The antibody Fv covered a surface of helices and loops on its target, a bacterial PIN domain nuclease. Hydrophobic side chains lay on the helices, while lysines, arginines and exposed backbone lined the loops and helix ends around them. All structures and effects on binding described here were computed, and none was measured.

Target sequence: MRILLDTHTFLWFIGGNPKLGNYARQVIENTENERLLSVVSLWEMSIKASIGKLRLNLTFPEILSKHIEGNAMKLLHIKPVHLDIVRSLPFHHKDPFDRLIIVQGQSENVLILSRDKVFDTYDKVQRIWEL

Starting design: VH: EVQLVESGGGLIQPGGSLRLSCAASGLDFDFDLMSWVRQAPGKGLEWVSVIDFDEDTYYADSVKGRFTISRDNSKNTLYLQMNSLRAEDTAVYYCARESHTDDSWGQGTLVTVSS VL: DIQMTQSPSSLSASVGDRVTITCQASQDIGEYLNWYQQKPGKAPKLLIYDANRLATGVPSRFSGSGSGTDFTFTISSLQPEDIATYYCQQTYDDPFTFGQGTRLEIK

Structure prediction before any mutation:
């Protein structure tokens, strides 16, 4: 499966957080799956760090090496087509990071691994979290 | 191997203040969910406070407004500032990493609040 | 807050007995449940996570089952070193609340 993690799912995975359920963890750990992380998630982390909502000792190059490459995840970049789609996306969310991740799921035709059931309100988005 | 070591416990009078520290090693502290759990003598475990990677904090109602959880990731250290201490705050205080994969508790530090 | 209710509050059993402890959540928590063992004078130790998965190094005589609101912890053949108090904890949402504990003694 091709799986796009949302930001919280990624952070819960690398932190060992119990809010990451058994099924979601098995999906991420299954090396037959293509595990994607959006660059939008790194941007969200950078914004949170700049306003004191995330305290990082690691630099972003170290995060990329240790947690993204170290887990054999692929980084999904923003394409201009994603930006065109997001400007007409229904406002079921107000969070700009989630909105762009949703659009990437739609545009790249990948499953989104997220606990947030609001993702289910969008057309052409397939969210998974538990069996 | 993850190790958590609490310090800062002791005897204090009601109304006093203490700051507990929890030194962590063997983990990536930046992304961890860290908590304080206490156990009064002869009683069960009581969750006290948690701090998430995004600095979101939660407190048990019994300590809200009096206790403050914080952390310094550059020192791999978790803190609990305890103000306006009461006799019912007497307990062993454990720091814990909330993880589904490992046993990640300290050995605890005793706080006794007594006249 | 999600309330966790354990049963029984205490029990006595003989070496070799099958021991069962139950935990009930006040709402559906899926499989977001841990079981801990606390021996006298020691910190709690994680035995079971995600309702049914053994933590590293935990003997196979320990097991967990259940989902939703009703959970069971089992020791298939009680050993002398299993004297402890056992706690469930939900990990579905903050605060990660504990059951009140079950004290286990050897007859």
């Amino acid at each position: 499966m091709r799986i796009l993690l949302d930001t919280h799912t990624f952070l819960w995975f690398i932190g060992g957080n119990p809010k990451l359920g058994n099924y979601a963890r098995q999906v991420i750990e299954n090396t037959e799956n293509e595990r994607l992380l959006s660059v939008v998630s790194l941007w969200e982390m950078s914004i949170k760090a700049s306003i004191g909502k995330l305290r990082l000792n690691l630099t972003f190059p170290e995060i990329l090496s240790k947690h993204i490459e170290g887990n054999a995840m692929k980084l999904l970049h923003i394409k201009p087509v994603h930006l065109d789609i997001v400007r007409s996306l229904p406002f079921h969310h107000k969070d700009p990071f989630d909105r762009l991740i949703i659009v990437q799921g739609q545009s790249e035709n990948v499953l989104i691994l997220s606990r947030d059931k609001v993702f289910d309100t969008y057309d052409k988005v397939q969210r998974i979290w538990e069996l | 191997e993850v190790q958590l070591v609490e310090s800062g416990g002791g005897l204090i009078q009601p109304g006093g203040s203490l700051r507990l520290s929890c030194a962590a090693s063997g983990l990536d502290f930046d992304f961890d969910l860290m908590s304080w759990v206490r156990q009064a003598p002869g009683k069960g475990l009581e969750w006290v406070s948690v701090i998430d990677f995004d600095e979101d904090t939660y407190y048990a109602d019994s300590v809200k407004g009096r206790f403050t959880i914080s952390r310094d990731n550059s020192k791999n250290t978790l803190y609990l500032q305890m103000n306006s201490l009461r006799a019912e705050d007497t307990a062993v205080y454990y720091c814990a990493r909330e993880s589904h994969t490992d046993d990640s508790w300290g050995q605890g530090t005793l706080v006794t609040v007594s006249s | 807050d999600i309330q966790m209710t354990q049963s029984p509050s205490s029990l006595s059993a003989s070496v070799g007995d099958r021991v069962t402890i139950t935990c009930q959540a006040s709402q559906d928590i899926g499989e977001y449940l841990n079981w801990y063992q606390q021996k006298p004078g020691k910190a709690p130790k994680l035995l079971i996570y995600d309702a049914n998965r053994l933590a590293t190094g935990v003997p196979s005589r320990f097991s967990g089952s259940g989902s939703g609101t009703d959970f069971t912890f089992t020791i298939s053949s009680l050993q002398p070193e299993d004297i402890a108090t056992y706690y469930c904890q939900q990990t579905y949402d903050d605060p990660f609340t504990f059951g009140q504990g079950t004290r286990l003694e050897i007859k």

Residues are numbered sequentially along each chain, without an antibody numbering scheme. Binder residues are labelled heavy-chain or light-chain, and their contact partners all belong to the target.

In the starting design, heavy-chain F31 rested on L11, I14, M45, L56 and I63, while heavy-chain D52 and light-chain D94 formed salt bridges with K19. This design served as the first lead, and each trial was built on and compared with the current lead.

## Trial 1: heavy-chain F53Y and E55M

The variant combining F53Y and E55M in CDR-H2 was predicted to bind the target better. Heavy-chain F53 had packed against L11, W12 and L54; the tyrosine lost W12 but added a hydrogen bond to H8. Heavy-chain M55 gave up the glutamate's salt bridge with R55 yet still lay against K53 and R55, whose long aliphatic stems can suit methionine. Neither substitution could be credited alone, and both were carried forward.

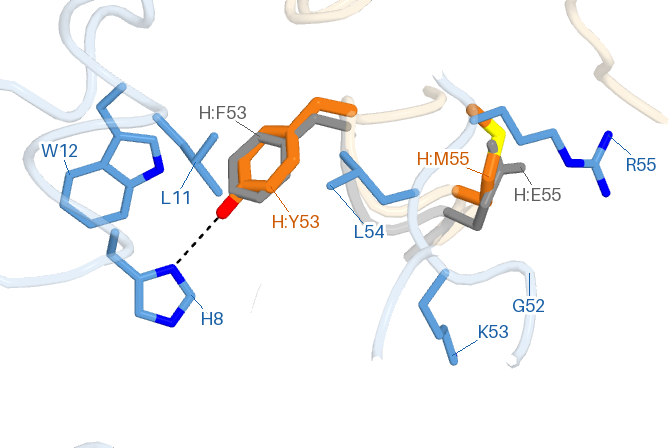
Heavy-chain F53Y and E55M near target H8, L11, W12, K53, L54 and R55, with old side chains in gray, new ones in orange and target residues in blue. In every panel, a dashed line is a polar contact in that particular model; the description keeps to bonds found in a majority of the models.

## Trial 2: heavy-chain M55G

In the prediction, M55G in CDR-H2 seemed to hurt binding. Where methionine had packed against K53 and R55, glycine only grazed K53. The position probably needed a side chain long enough to cover these residues, and methionine was retained.

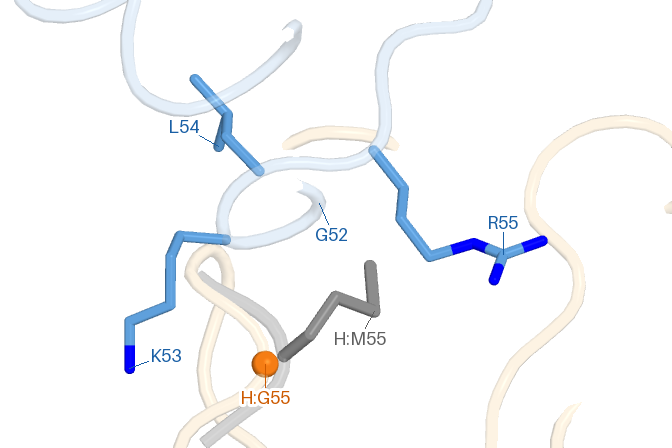
Heavy-chain M55G beside target K53 and R55.

## Trial 3: heavy-chain L33F

The L33F substitution in CDR-H1 impaired predicted binding. Phenylalanine packed against N17, which leucine had scarcely reached, but heavy-chain D52 lost its salt bridge with K19 and heavy-chain H100 lost contact with P18. The ring may have crowded this polar region, and it was not adopted.

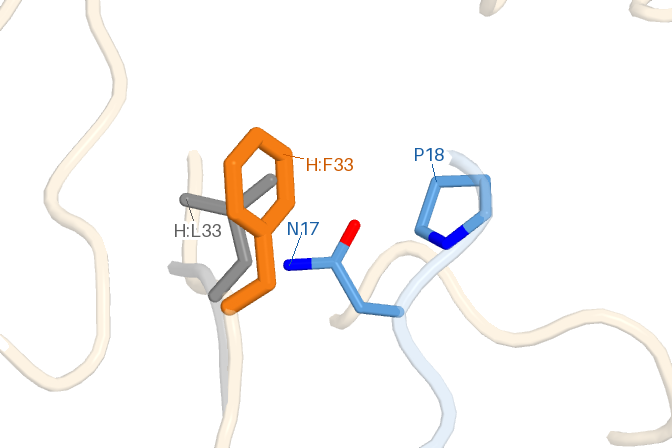
Heavy-chain L33F beside target N17 and P18.

## Trial 4: heavy-chain D52L

For D52L in CDR-H2, the computed result was a large loss relative to the current lead. The aspartate had paired with K19, an interaction that leucine cannot make. The variant could not be placed reliably on the target, so the importance of that salt bridge remained an inference. Aspartate was kept.

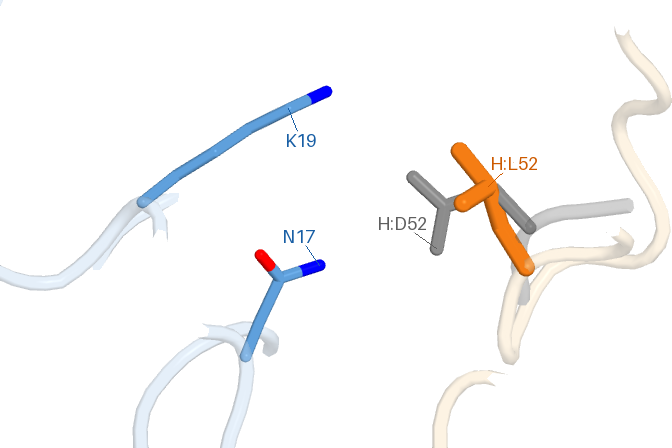
Heavy-chain D52L near target N17 and K19, with the variant laid onto the earlier design's pose.

## Trial 5: light-chain Y32R

The Y32R variant, altered in CDR-L1, was expected to bind less well. Tyrosine had packed against K19 and G21 and hydrogen-bonded to W129 and the K19 backbone. Arginine exchanged all of this for a salt bridge with E130, which apparently did not compensate for the ring's close fit. The lead was unchanged.

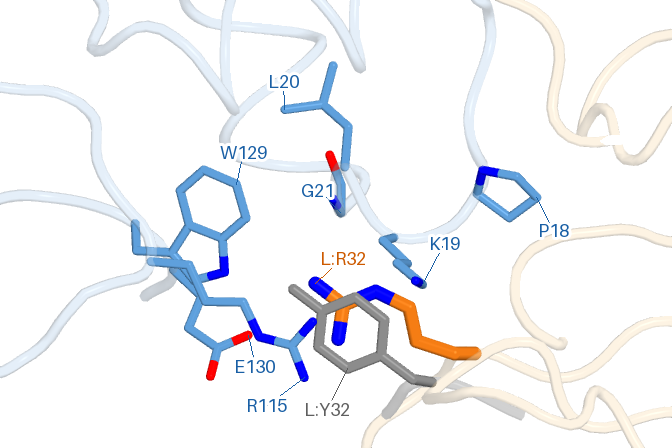
Light-chain Y32R among target K19, G21, W129 and E130.

## Trial 6: heavy-chain L33E

When modelled, L33E in CDR-H1 appeared to help binding. In place of leucine's marginal contact with N17, glutamate made a hydrogen bond to N17 and a salt bridge with K19. Elsewhere, light-chain D93 paired with R115 and light-chain Y32 reached P18, although heavy-chain Y53 left L54. Together with the phenylalanine result, this suggested that the site rewarded complementary polarity over bulk. The variant became the current lead.

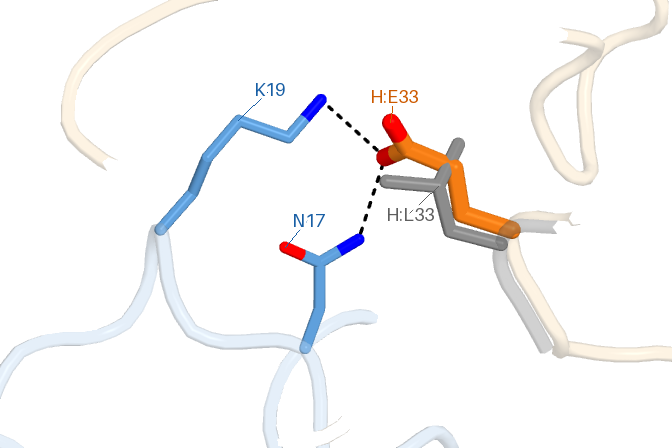
Heavy-chain L33E beside target N17 and K19.

## Trial 7: light-chain T91V

The T91V substitution in CDR-L3 severely impaired predicted binding. Both side chains packed against P18, and the only loss was between heavy-chain N73 and R55, so the contacts did not explain the size of the effect. Threonine, which differs from valine by a hydroxyl in place of a methyl, was retained.

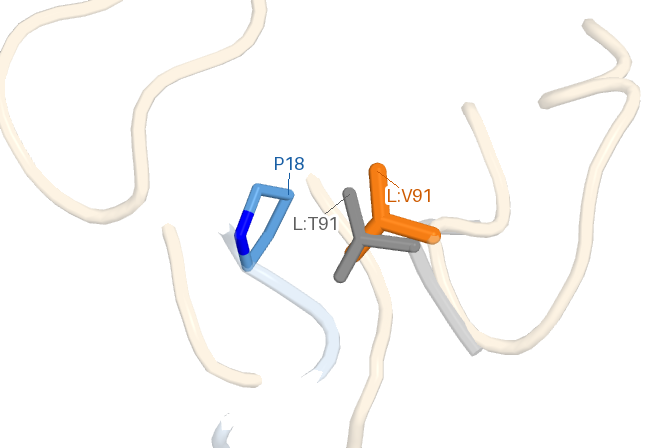
Light-chain T91V beside target P18.

## Trial 8: heavy-chain S99A

For S99A in CDR-H3, the calculation gave a large loss against the current lead. Serine had only brushed G16 and P18, and the alanine variant yielded no dependable pose. The hydroxyl may have supported the loop's shape, but such light contacts left the result unexplained. Serine stayed.

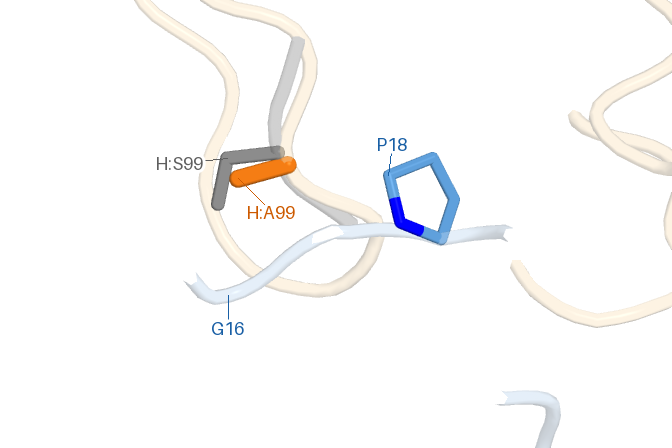
Heavy-chain S99A near target G16 and P18, with the variant laid onto the earlier design's pose.

## Trial 9: heavy-chain M55G and H100L

The variant carrying M55G in CDR-H2 and H100L in CDR-H3 was predicted to bind far worse, and its placement was uncertain. Heavy-chain H100 had hydrogen-bonded to R25 and the G16 backbone while packing against G16, N17, P18 and R25. Leucine has no polar side-chain atoms, which may have compounded the removal of heavy-chain M55 from K53 and R55. H100L was not tested alone, and neither substitution was kept.

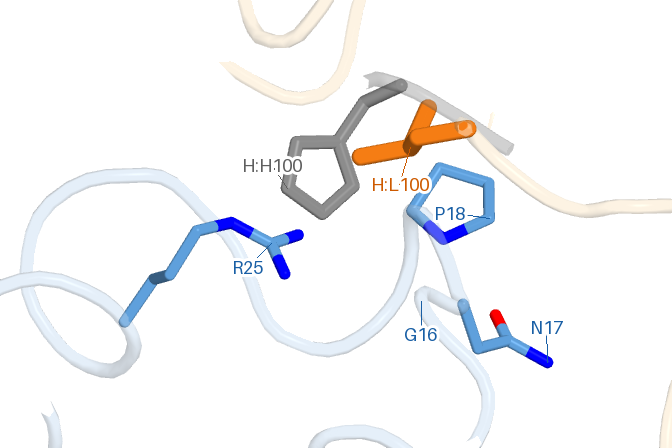
Heavy-chain H100L near target G16, N17, P18 and R25.

## Trial 10: heavy-chain D54R and light-chain Y32L

Together, heavy-chain D54R in CDR-H2 and light-chain Y32L in CDR-L1 seemed to hurt modelled binding greatly. The aspartate had hydrogen-bonded to K53 through its backbone, and the tyrosine had packed against P18, K19 and G21 and hydrogen-bonded to W129. Arginine might have been repelled by K53, and leucine lacked the ring and hydroxyl. No trustworthy pose emerged, the effects could not be separated, and both were discarded.

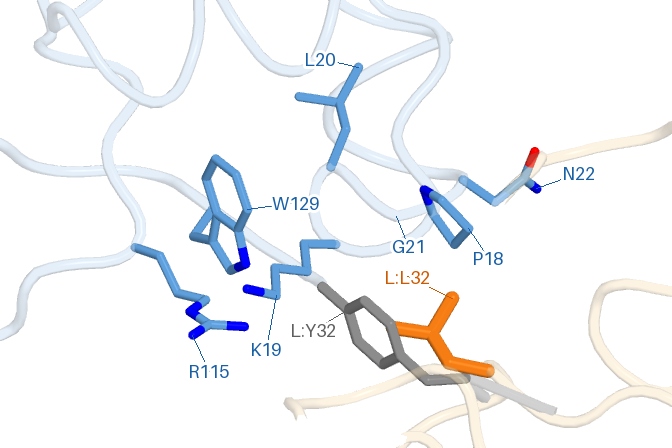
Light-chain Y32L near target P18, K19, G21 and W129.

## Trial 11: heavy-chain D54Y and light-chain Y92R

The pairing of heavy-chain D54Y in CDR-H2 with light-chain Y92R in CDR-L3 weakened predicted binding. The new tyrosine traded the backbone hydrogen bond to K53 for packing against H8, L11, K48 and L54 and a hydrogen bond to E44. The arginine preserved the packing and backbone hydrogen bond with R115 but brought like charges together, and heavy-chain D52 lost its salt bridge with K19. These electrostatic costs may have outweighed the added contacts, though neither substitution was isolated. The lead stood.

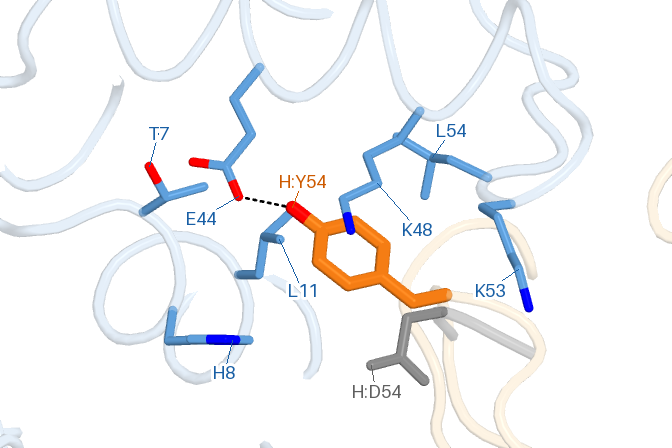
Heavy-chain D54Y among target H8, L11, E44, K48, K53 and L54.

## Trial 12: light-chain E31D

For E31D in CDR-L1, the computed result was approximate parity with the current lead. Glutamate had made no stable contact, and aspartate only skimmed N22, although light-chain Y32 regained its hydrogen bond to the K19 backbone. Shortening a peripheral acid apparently mattered little, and glutamate remained.

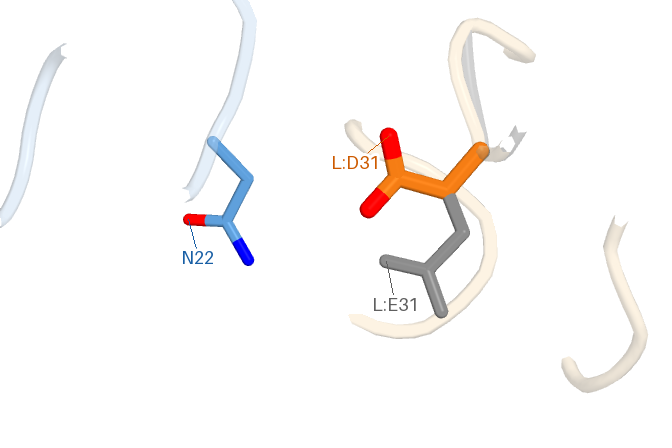
Light-chain E31D beside target N22.

## Trial 13: heavy-chain E98F

The E98F variant, altered in CDR-H3, was expected to bind better. Glutamate had lightly touched G15, G16 and P18, and phenylalanine was similarly marginal at G16 and P18. However, heavy-chain R97 gained a hydrogen bond to the G15 backbone, as did light-chain Y32 to the K19 backbone. The benefit may therefore have been indirect, through the seating of CDR-H3. This variant became the current lead.

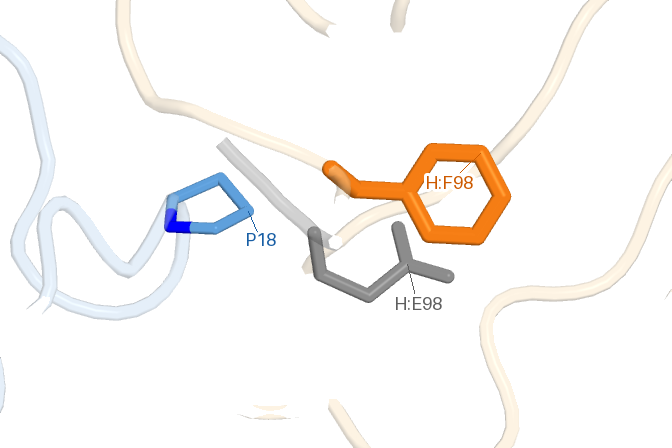
Heavy-chain E98F beside target P18.

## Trial 14: heavy-chain D28V

In the prediction, D28V in CDR-H1 appeared roughly neutral for binding. Valine replaced a salt bridge with K66 by packing against L58, and heavy-chain S74 lost its backbone hydrogen bond to N57. The hydrophobic contact may have offset the polar losses, and aspartate was kept.

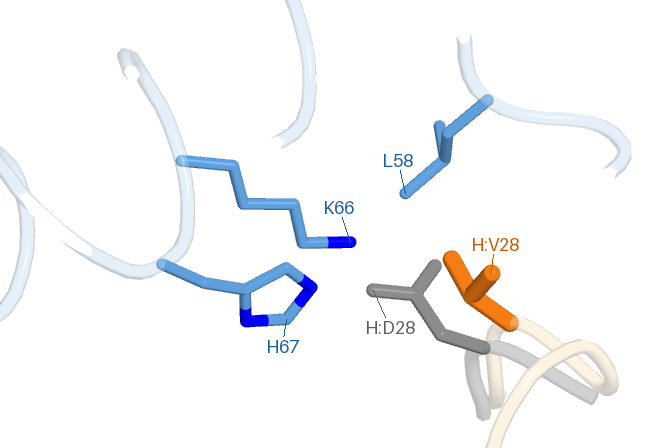
Heavy-chain D28V near target L58, K66 and H67.

## The final design and the target's preferences

The best design came from trial 13 and carried heavy-chain L33E, F53Y, E55M and E98F, with the light chain unchanged. Its interface was modelled with confidence, and it was predicted to bind far better than the starting design.

Final design: VH: EVQLVESGGGLIQPGGSLRLSCAASGLDFDFDEMSWVRQAPGKGLEWVSVIDYDMDTYYADSVKGRFTISRDNSKNTLYLQMNSLRAEDTAVYYCARFSHTDDSWGQGTLVTVSS VL: DIQMTQSPSSLSASVGDRVTITCQASQDIGEYLNWYQQKPGKAPKLLIYDANRLATGVPSRFSGSGSGTDFTFTISSLQPEDIATYYCQQTYDDPFTFGQGTRLEIK

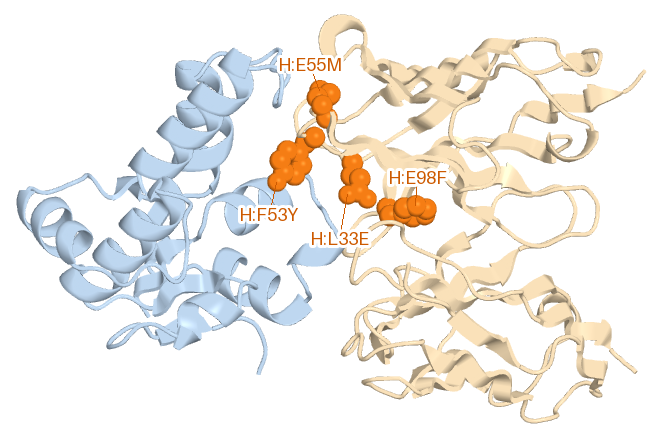
The final complex, with the target in pale blue, the binder in pale orange and side chains that differ from the start as orange spheres.

The predictions favored acidic side chains around the target's K19, supplied by heavy-chain E33 and D52 and light-chain D94. Aromatic heavy-chain F31 and Y53 covered the hydrophobic patch around L11, although F31 was never varied and the hydrogen bond from Y53 to H8 did not persist. A long side chain at heavy-chain 55 suited K53 and R55. Along G15 to N22, the favored arrangement combined backbone hydrogen bonds from heavy-chain R97, S99 and H100 with packing by light-chain Y32, T91 and F96. Phenylalanine was preferred to glutamate at heavy-chain 98, while heavy-chain 28 and light-chain 31 tolerated the substitutions tried.

The predictions argued against hydrophobic residues at heavy-chain 33 or 52, glycine at heavy-chain 55, and removal of the hydroxyl from heavy-chain S99 or light-chain T91. Every variant that introduced an arginine facing this basic surface also fared worse, although only light-chain Y32R was tested alone.